Minibinder Recognition of a Boletus Lectin/Glucanase-Like Domain: A Case Study in Substitutions

The target is a concanavalin A-like lectin/glucanase protein from Boletus, possibly one domain of it. The binder is a minibinder of 78 residues.

Target sequence: MRFNSGLISCLLLASAVLAGSYQSQQLNLLKRSPQIQDNSELAGASIDSGGIGTFNTITGIFVAPILSGDRDSAVVVWMSIDSDDNSNGCSSHVVASLISTVTSDGTQHQASMRWFPHPWVDFPLNMVSGDRVQVTFNSSDLLRGQSVTKEFRTNDSLCGRYADWMVGRVAANGGVPLANFSRLTIQSTSAGAQGAHSYGPAAATTLFQMPTDHGVVKPITDSDSISIDASGM
Starting binder sequence: MKVIIVIERPVKKKDGKEVTMRIVIEYVEDDDDDDDDDDALYKVTIIIRAGDKVEAYVTGEMTRKEYEELIKELEEEL

Folding the sequences together gives this model.
């Protein structure tokens, strides 16, 4: 029996309508704009994996800046896996940071890392403005496991939930003025997740911007870079 | 846990030629946290290149103080 062309056309039209509806729903779910949040201390990009993956690496390249502004004003560039946000039971984090400070002898730089709650570790200093600085972090051995003993985790285990690239104020001093910069760029930014997937700042779930008295310091993201634009200050 | 910092800078020698100094620093974590930070060891590799040719290559595990002395010596030789 040759099914009539009209019947086959009706079935195809019905399928096309249903397929279009499902595609529209999936496009809405896949089309995720980041939330934009104000933060008085920082600007940058944060990727919340939301349980899709477990971040175990983060990297970025930046140029140690020349800064201007009041003596002792500073800026910090950092990248991290997780944060001190305890809202989801994850209190440990790892961070690598470069603090750049305006001094009477020009801009001085200090690179440091921390695996919270362990102490800060300073890297040996010889950095000068203009140096290309690549930071690579691999924390696969620190991740909170999905173990069969699910309640036995140390306070220094990582969830691997967040990957962050940020520029901000030096939080340790609380009152350090933000140094004048026009733009700081972190290049070759990549956060690796379980299963060899890699994500850049364009996958951010939250973008932070920093309002100041003179304007808003804003993140600008690409697939493999983030620039923190302070030119409106 | 593994943290690697790579610093790369152009350096102008006394004869006017420009070379690239590449410094690779890996923090080598001790098996405990009760040692002081002055005894921490870093795996350091320093490469000085003129174009495609390696003019100097230094590698080793060293303390912060040993690293600072090494950098000072290399900068004086350039």
């Amino acid at each position: 029996m040759r099914f009539n062309s009209g019947l086959i056309s009706c079935l195809l039209l019905a399928s096309a309508v249903l397929a279009g509806s499902y595609q529209s729903q999936q496009l809405n779910l896949l089309k995720r704009s980041p939330q934009i949040q104000d933060n008085s201390e920082l600007a940058g990009a944060s990727i919340d994996s939301g349980g899709i993956g477990t971040f175990n690496t983060i990297t970025g390249i930046f140029v140690a800046p020349i800064l201007s502004g009041d003596r002792d004003s500073a800026v910090v560039v950092w990248m991290s896996i997780d944060s001190d946000d305890n809202s989801n039971g994850c209190s440990s984090h790892v961070v690598a940071s470069l603090i750049s400070t305006v001094t009477s002898d020009g801009t001085q730089h200090q690179a440091s890392m921390r695996w919270f709650p362990h102490p800060w570790v300073d890297f040996p200093l010889n950095m000068v403005s203009g140096d290309r600085v690549q930071v690579t972090f691999n924390s696969s051995d620190l991740l909170r496991g999905q173990s069969v003993t699910k309640e036995f985790r140390t306070n220094d285990s990582l969830c691997g939930r967040y990957a962050d690239w940020m520029v901000g104020r030096v939080a340790a001093n609380g009152g350090v003025p933000l140094a004048n910069f026009s733009r700081l760029t972190i290049q070759s930014t990549s956060a690796g997740a379980q299963g060899a997937h890699s994500y850049g700042p364009a996958a951010a779930t939250t973008l932070f911007q920093m309002p100041t008295d003179h304007g808003v310091v804003k993140p600008i993201t690409d697939s493999d870079s983030i620039s923190i634009d302070a030119s409106g200050m | 846990m593994k943290v690697i910092i790579v610093i790369e800078r152009p350096v102008k020698k006394k004869d006017g030629k420009e070379v690239t100094m590449r410094i690779v620093i890996e923090y080598v974590e001790d098996d405990d946290d009760d040692d002081d930070d002055d005894d921490a060891l870093y795996k350091v590799t320093i490469i000085i290149r003129a174009g495609d040719k390696v003019e100097a290559y230094v590698t080793g595990e060293m303390t912060r103080k040993e690293y600072e002395e090494l950098i000072k010596e290399l900068e004086e030789e350039l």

All structures and binding effects described here are computed; none has been measured.

The site combines a target strand, Asp131 to Asn138, with the neighbouring loop from His118 to Val128. Around them lie hydrophobic side chains, among them Val94, Met113, Trp115, Phe123, Pro124, Leu125, Phe137 and Leu142, with charged Asp122, Asp131, Arg132 and Asp141 in between.

In the starting design, the binder's first strand lines up beside the target strand. Lys2, Ile4, Val6 and Glu8 pair backbone to backbone with target Asn138, Thr136, Gln134 and Arg132. The alternate residues, Val3, Ile5 and Ile7, turn their side chains to the target. Ile25, Tyr27 and Tyr42 on the other strands, and Arg64 and Tyr67 on the helix, reach the loop around Phe123 and Pro124. This is the first working design.

1. The first variant carries Ile5Val. Ile5 lies mid-strand and packs against target Phe123. Note: Ile5Val is expected to weaken the complex with the target severely, so the working design stands. The model no longer places Val5 reliably against the target. Valine is smaller and covers less hydrophobic surface, which probably contributes, though so large a predicted effect from so small a trim is not fully explained.

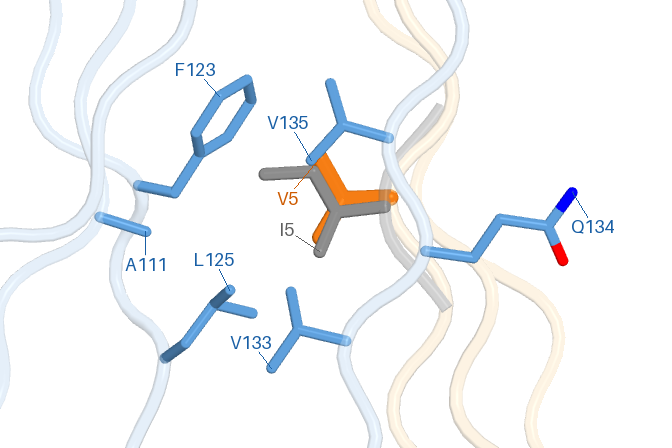
Close-up of Ile5Val, with the old side chain in gray, the new one in orange and target residues Ala111, Phe123, Leu125, Val133, Gln134 and Val135 in blue. The close-ups each come from a single predicted structure, whose polar contacts are dashed; the discussion ignores those that don't recur across predictions.

2. This variant joins Glu8Asp/Arg9Ile, at the end of the first strand. Glu8 pairs through its backbone with target Arg132. The Arg9 side chain hydrogen-bonds to the backbone of Asn126 and forms a salt bridge with Asp131. The way I see it, Glu8Asp/Arg9Ile is a heavy predicted loss for binding, and the working design is kept. Neither new residue settles into a dependable modelled position. Isoleucine cannot replace arginine's positive charge beside Asp131, a likely factor, but the two mutations are not separated.

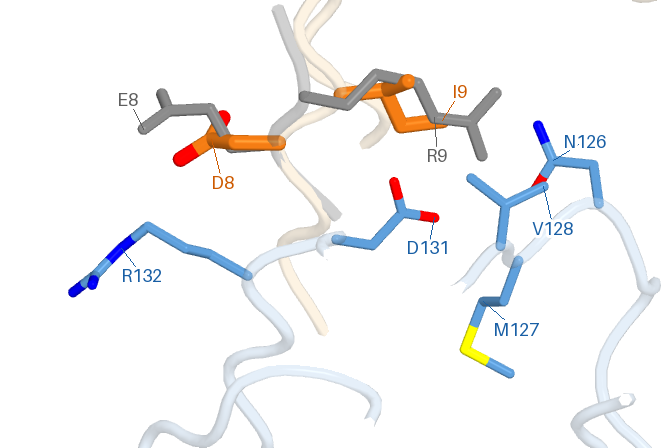
Close-up of Arg9Ile and Glu8Asp, laid onto the earlier design's pose, with target residues Asn126, Met127, Val128, Asp131 and Arg132.

3. Here Arg9His/Tyr67Met are combined. Arg9 has the contacts with Asn126 and Asp131 just described; Tyr67, on the helix, packs against Pro124. Next to the working design, the Arg9His/Tyr67Met variant is predicted to bind the target worse, and it is set aside. The modelled interface is again unreliable at both positions. Histidine is shorter than arginine and often uncharged, so it may serve Asp131 less well, but the loss of Tyr67 could matter as much.

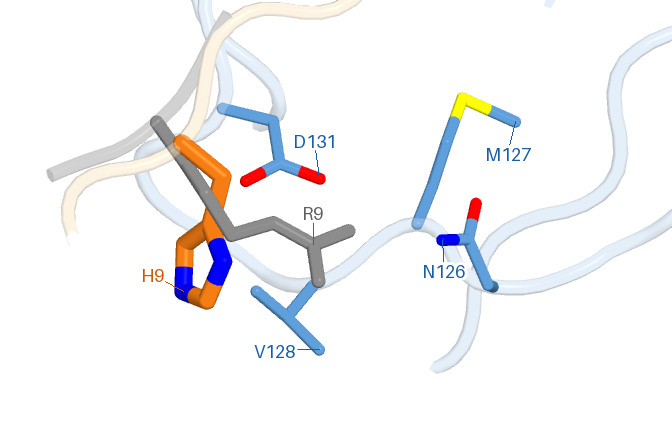
Close-up of Arg9His, laid onto the earlier design's pose, with target residues Asn126, Met127, Val128 and Asp131.

4. The mutation is Glu8Leu, alone. Glu8 is known at this interface only for its backbone pairing with target Arg132. Note: Glu8Leu is expected to weaken the complex with the target, and the working design is unchanged. No trustworthy placement of Leu8 emerges. Leucine removes a negative charge from the neighbourhood of a positive arginine, a plausible cause, although the starting model shows no salt bridge there.

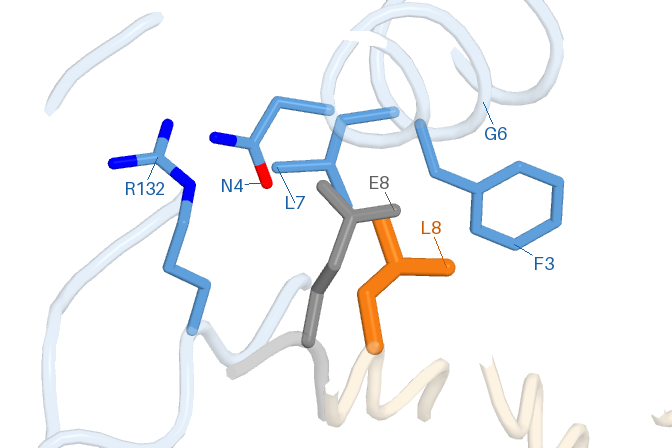
Close-up of Glu8Leu, with target residues Phe3, Asn4, Gly6, Leu7 and Arg132.

5. This variant carries Met1Val/Glu8Tyr. Met1, in the loop before the first strand, packs among Val94, Met113, Trp115, Phe137 and Leu142, and its backbone hydrogen-bonds to Asp141. Glu8 pairs with Arg132 as before. The way I see it, Met1Val/Glu8Tyr is a predicted loss for binding; the working design remains. Both new residues lack a dependable modelled pose. Valine is shorter than methionine and may fill the hydrophobic pocket less fully, but Tyr8 could equally be responsible.

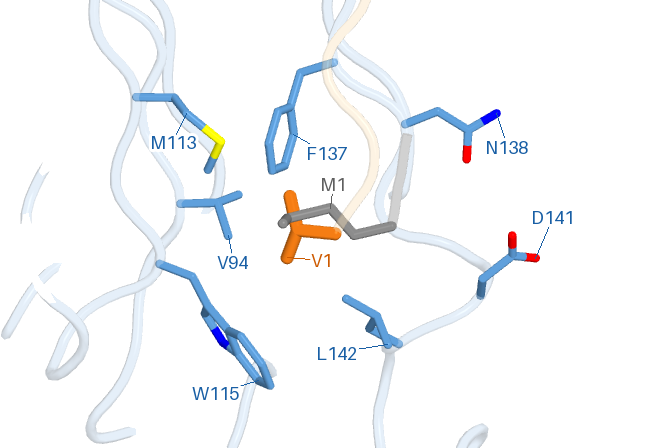
Close-up of Met1Val, with target residues Val94, Met113, Trp115, Phe137, Asn138, Asp141 and Leu142.

6. Ile7Asp/Tyr67Lys come together. Ile7 packs on target Met127 and Asp131, and Tyr67 on Pro124. Next to the working design, the Ile7Asp/Tyr67Lys variant is predicted to bind the target far worse, and it is not carried forward. The modelled contacts at both positions are no longer credible. Aspartate would bring a negative charge close to the target's own Asp131, which probably hurts; how much Lys67 adds cannot be told.

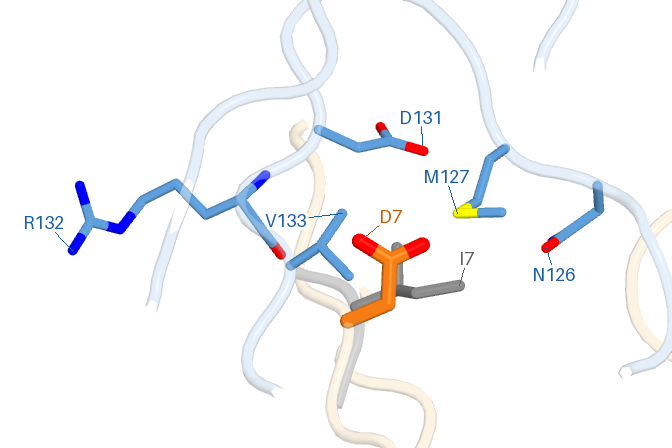
Close-up of Ile7Asp, laid onto the earlier design's pose, with target residues Asn126, Met127, Asp131, Arg132 and Val133.

7. The mutations are Lys2Tyr/Tyr42Phe. Lys2 pairs through its backbone with target Asn138. Tyr42, on the third strand, packs on Phe123 and Pro124, and its side chain hydrogen-bonds to the backbone of Asp122. Note: Lys2Tyr/Tyr42Phe is expected to strengthen the complex with the target, and this variant becomes the working design. Tyr2 keeps the backbone pairing. Phe42 gives up the hydrogen bond but adds Val121 to its packing; Ile25 now reaches Pro124, while Met1 loses its backbone bond to Asp141. An entirely nonpolar ring may suit this hydrophobic patch, though the gain belongs to the pair.

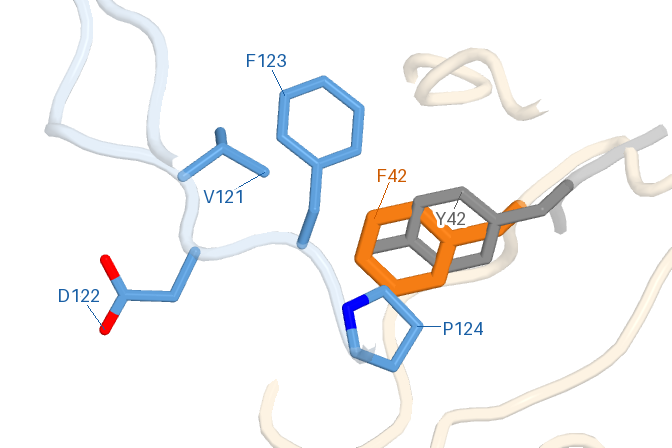
Close-up of Tyr42Phe, with target residues Val121, Asp122, Phe123 and Pro124.

8. The mutation is Arg64Leu, on the helix. The Arg64 side chain hydrogen-bonds to the backbone of target Asp122 and packs on Pro124. The way I see it, Arg64Leu is a severe predicted loss for binding, and the working design stays. Leu64 has no reliable modelled contact. Leucine can still offer hydrophobic surface but cannot form a side-chain hydrogen bond, which is the likely weakness.

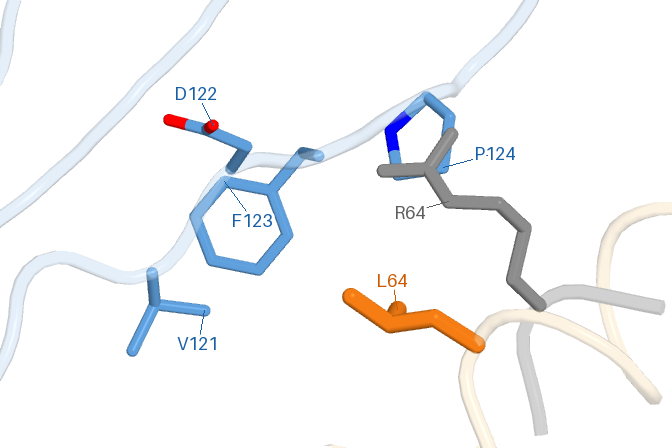
Close-up of Arg64Leu, with target residues Val121, Asp122, Phe123 and Pro124.

9. Tyr67Phe removes a single hydroxyl group. In the working design Tyr67 packs on target Pro124 and Leu125. Next to that design, the Tyr67Phe variant is predicted to bind the target worse, and it is dropped. Phe67 keeps Pro124 but not Leu125, while Tyr2 gains packing on Asn138. The hydroxyl makes no hydrogen bond to the target in the model, so the contacts account for the decline only in part.

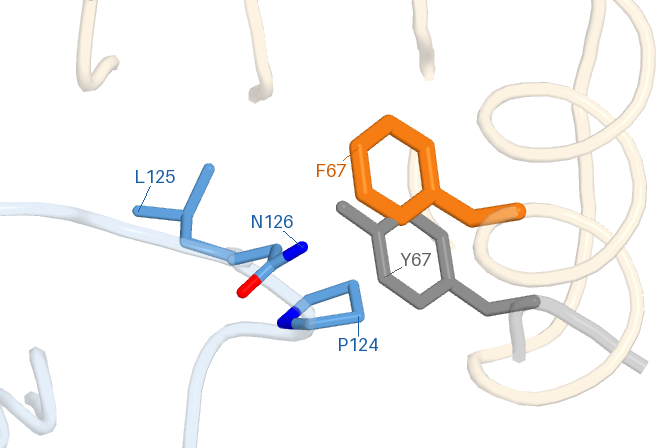
Close-up of Tyr67Phe, with target residues Pro124, Leu125 and Asn126.

10. This variant carries Ile5Ser/Phe42Arg. Ile5 packs on Phe123 and Leu125; Phe42 packs on Val121, Phe123 and Pro124. Note: Ile5Ser/Phe42Arg is expected to weaken the complex with the target drastically, leaving the working design in place. Neither replacement has a believable modelled pose. Both exchange a hydrophobic side chain for a polar or charged one against a largely nonpolar surface, the probable reason, with the shares of each unknown.

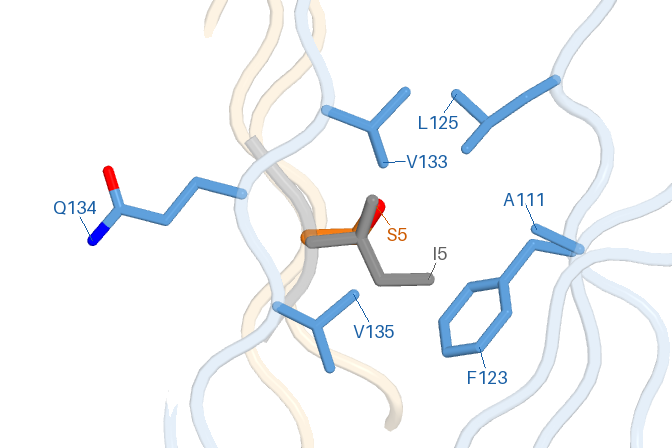
Close-up of Ile5Ser, laid onto the earlier design's pose, with target residues Ala111, Phe123, Leu125, Val133, Gln134 and Val135.

11. The mutation is Ala40Tyr, in a loop. Ala40 has no lasting contact with the target. The way I see it, Ala40Tyr is a predicted loss for binding, so the working design holds. Tyr40 does pack on Val121, yet Tyr67 lets go of Leu125. The bulky ring may disturb its surroundings, but these contacts alone do not settle the matter.

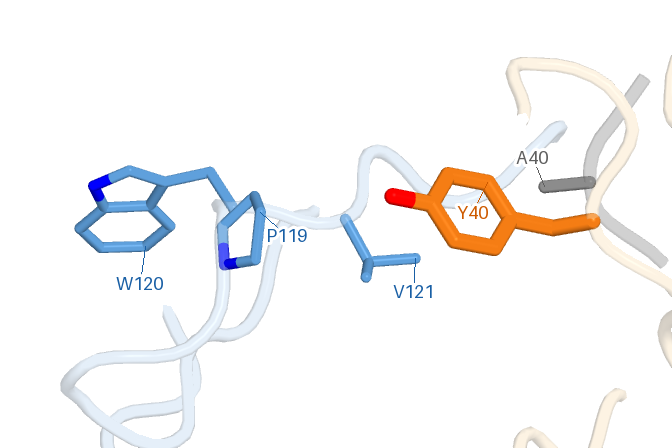
Close-up of Ala40Tyr, with target residues Pro119, Trp120 and Val121.

12. Ile7Arg/Tyr67Met are combined. Ile7 packs on Leu125, Met127 and Asp131, and Tyr67 on Pro124 and Leu125. Next to the working design, the Ile7Arg/Tyr67Met variant is predicted to bind the target worse; it is not adopted. Arg7 keeps its neighbours, and its side chain adds a hydrogen bond to the backbone of Leu125. Met67 retains only Pro124. Tyr2, Val6 and Ile23 gain packing on Asn138, Gln134 and Leu125, while Ile25 leaves Pro124. Placing a charge among nonpolar side chains may cost more than these contacts return, though Met67 may share the blame.

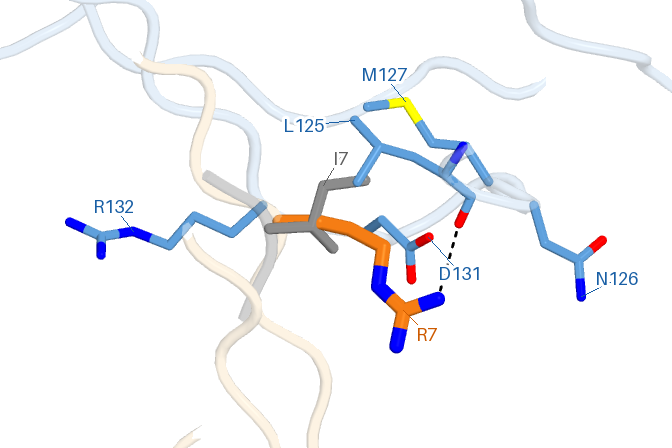
Close-up of Ile7Arg, with target residues Leu125, Asn126, Met127, Asp131 and Arg132.

13. The variant carries Met1Leu/Ile25Thr. Met1 now packs on Trp115, Phe137, Ser139 and Leu142; Ile25, on the second strand, packs on Phe123, Pro124 and Leu125. Note: Met1Leu/Ile25Thr is expected to leave the complex with the target about unchanged, and the working design is retained. Leu1 touches Val94, Ser139 and Leu142, and Thr25 keeps only Phe123. The thinner packing at position 25 would suggest a loss, so the contacts do not explain the level result; the two mutations may offset each other.

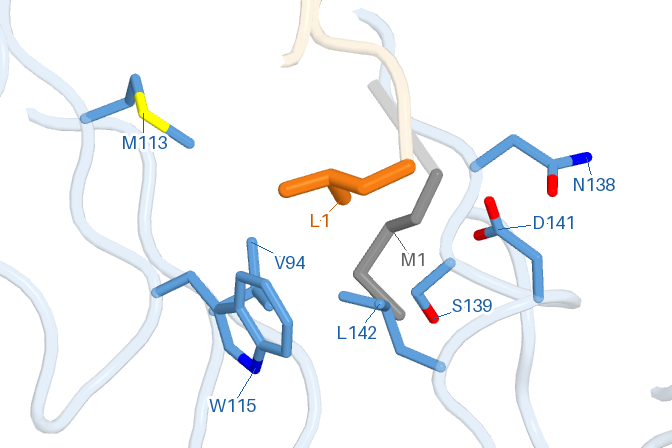
Close-up of Met1Leu, with target residues Val94, Met113, Trp115, Asn138, Ser139, Asp141 and Leu142.

14. The mutation is Ile25Met. Ile25 sits over target Phe123, Pro124 and Leu125. The way I see it, Ile25Met is a predicted gain for binding, and the variant becomes the working design. Met25 holds the same neighbours. Tyr2 gains packing on Asn138, while Ile7 loses Asp131 and Tyr67 loses Leu125. Methionine's longer, flexible, hydrophobic chain probably adapts well to this uneven surface.

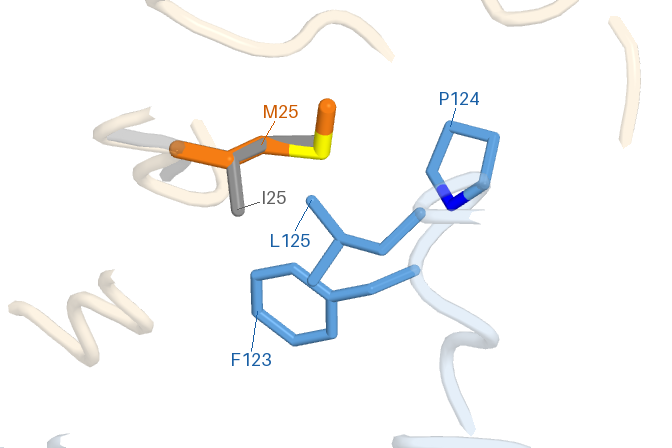
Close-up of Ile25Met, with target residues Phe123, Pro124 and Leu125.

15. Val6Ile/Asp31Lys are paired. Val6 forms a backbone pairing with target Gln134; Asp31, in a loop, has no steady contact. Next to the working design, the Val6Ile/Asp31Lys variant is predicted to bind the target about equally well, and it is not carried forward. Ile6 keeps the pairing and also packs on Gln134, while Lys31 remains free of the target. The extra packing is small, which may be why little changes.

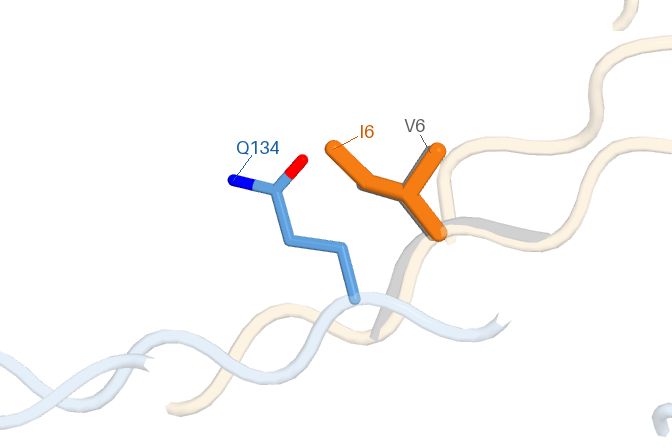
Close-up of Val6Ile, with target residue Gln134.

16. The variant carries Glu8Gly/Glu68Met. Glu8 pairs with the backbone of Arg132, and Glu68, on the helix, only grazes Pro124. Note: Glu8Gly/Glu68Met is expected to weaken the complex with the target, and the working design is kept. Gly8 preserves the pairing, Met68 still only grazes Pro124, and Ile7 regains Asp131. Since the pairing survives, the missing negative charge near Arg132 is a possible cause, but Met68 cannot be excluded.

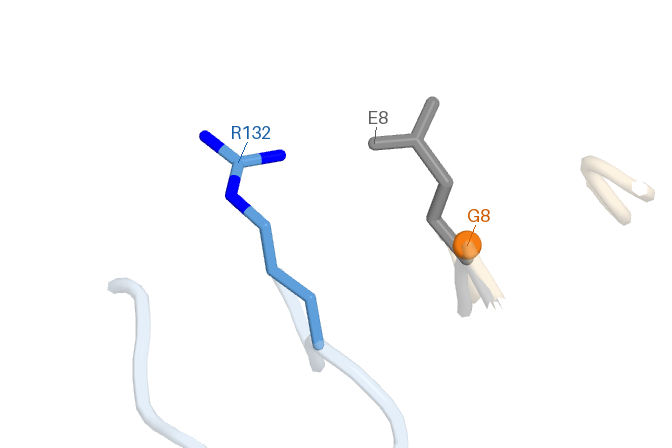
Close-up of Glu8Gly, with target residue Arg132.

17. Tyr2Lys/Val6Ile are combined, the first restoring the original lysine. Tyr2 pairs through its backbone with Asn138, and also packs on and forms a further hydrogen bond with that residue. Val6 pairs with Gln134. The way I see it, Tyr2Lys/Val6Ile is a predicted gain for binding, and this variant becomes the working design. Lys2 keeps only the backbone pairing, Ile6 adds packing on Gln134, and Met1 loses Ser139. Ile6 offers a little more hydrophobic surface, but the contacts lost at position 2 leave the improvement partly unexplained.

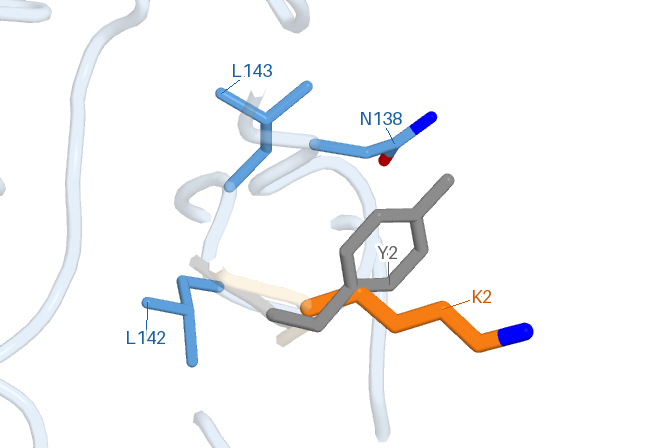
Close-up of Tyr2Lys, with target residues Asn138, Leu142 and Leu143.

18. The mutation is Met1Gly. Met1 packs on Val94, Met113, Trp115 and Leu142, and its backbone hydrogen-bonds to Asp141. Next to the working design, the Met1Gly variant is predicted to bind the target worse, and it is rejected. Gly1 merely skims Trp115, Phe137, Asn138 and Ser139, the bond to Asp141 is gone, and Val3 loses Phe123. With no side chain, glycine cannot fill the hydrophobic pocket, the likely reason.

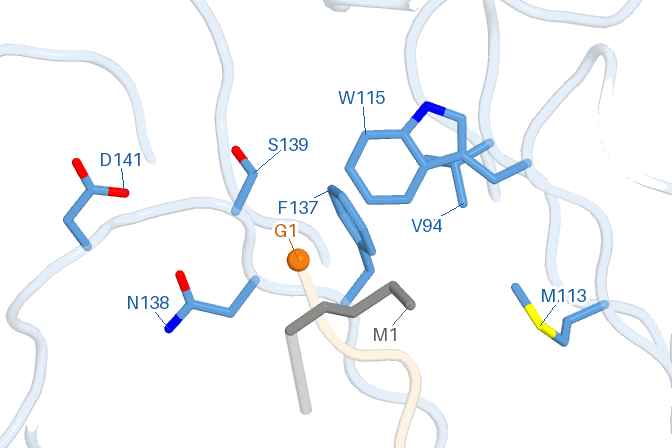
Close-up of Met1Gly, with target residues Val94, Met113, Trp115, Phe137, Asn138, Ser139 and Asp141.

The best design overall is therefore the variant of paragraph 17. It differs from the start by Val6Ile, Ile25Met and Tyr42Phe, and is predicted to bind far better than the start.

Final binder sequence: MKVIIIIERPVKKKDGKEVTMRIVMEYVEDDDDDDDDDDALFKVTIIIRAGDKVEAYVTGEMTRKEYEELIKELEEEL

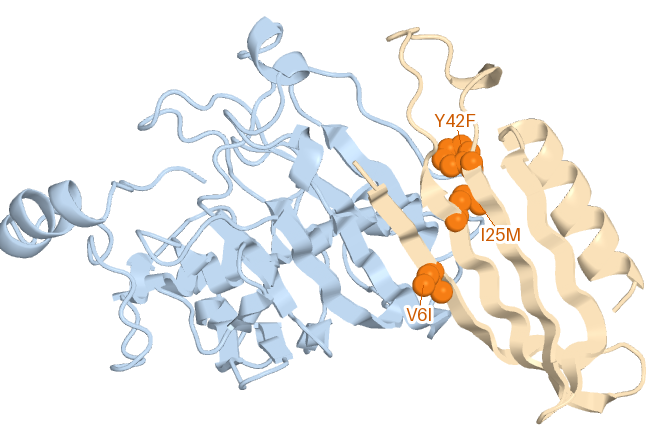
The whole final complex, with the target in pale blue, the binder in pale orange and the side chains that differ from the start as orange spheres.

What this target wants from a binder

The predictions favor a first strand that pairs with target residues Arg132 to Asn138 and turns hydrophobic side chains inward. Isoleucine is favored at position 5, where even valine is predicted to be costly. Isoleucine also looks best at position 7, though aspartate and arginine there were each accompanied by a change at Tyr67. At position 1, a long hydrophobic residue suits the pocket near Trp115 and Leu142: glycine alone is predicted to weaken binding, while leucine came out level in company with Thr25.

Over Phe123 and Pro124, the predictions favor methionine at position 25 and, less certainly, phenylalanine at position 42, since that mutation arrived with another. Isoleucine at position 6 is at least tolerated.

Polar groups matter at particular points. Arg64, bonded to the backbone of Asp122, is strongly favored over leucine. Arg9, facing Asp131, appears valuable, but its replacements always came with other mutations. Tyr67 is favored over phenylalanine. Glu8 is favored over leucine, and its other replacements, all in combinations, also fared worse.

The predictions advise against shortening the central hydrophobic side chains, placing charge among them, or adding bulk at Ala40. They also caution that a new contact is not in itself a gain. Whether any of these designs truly binds remains unknown.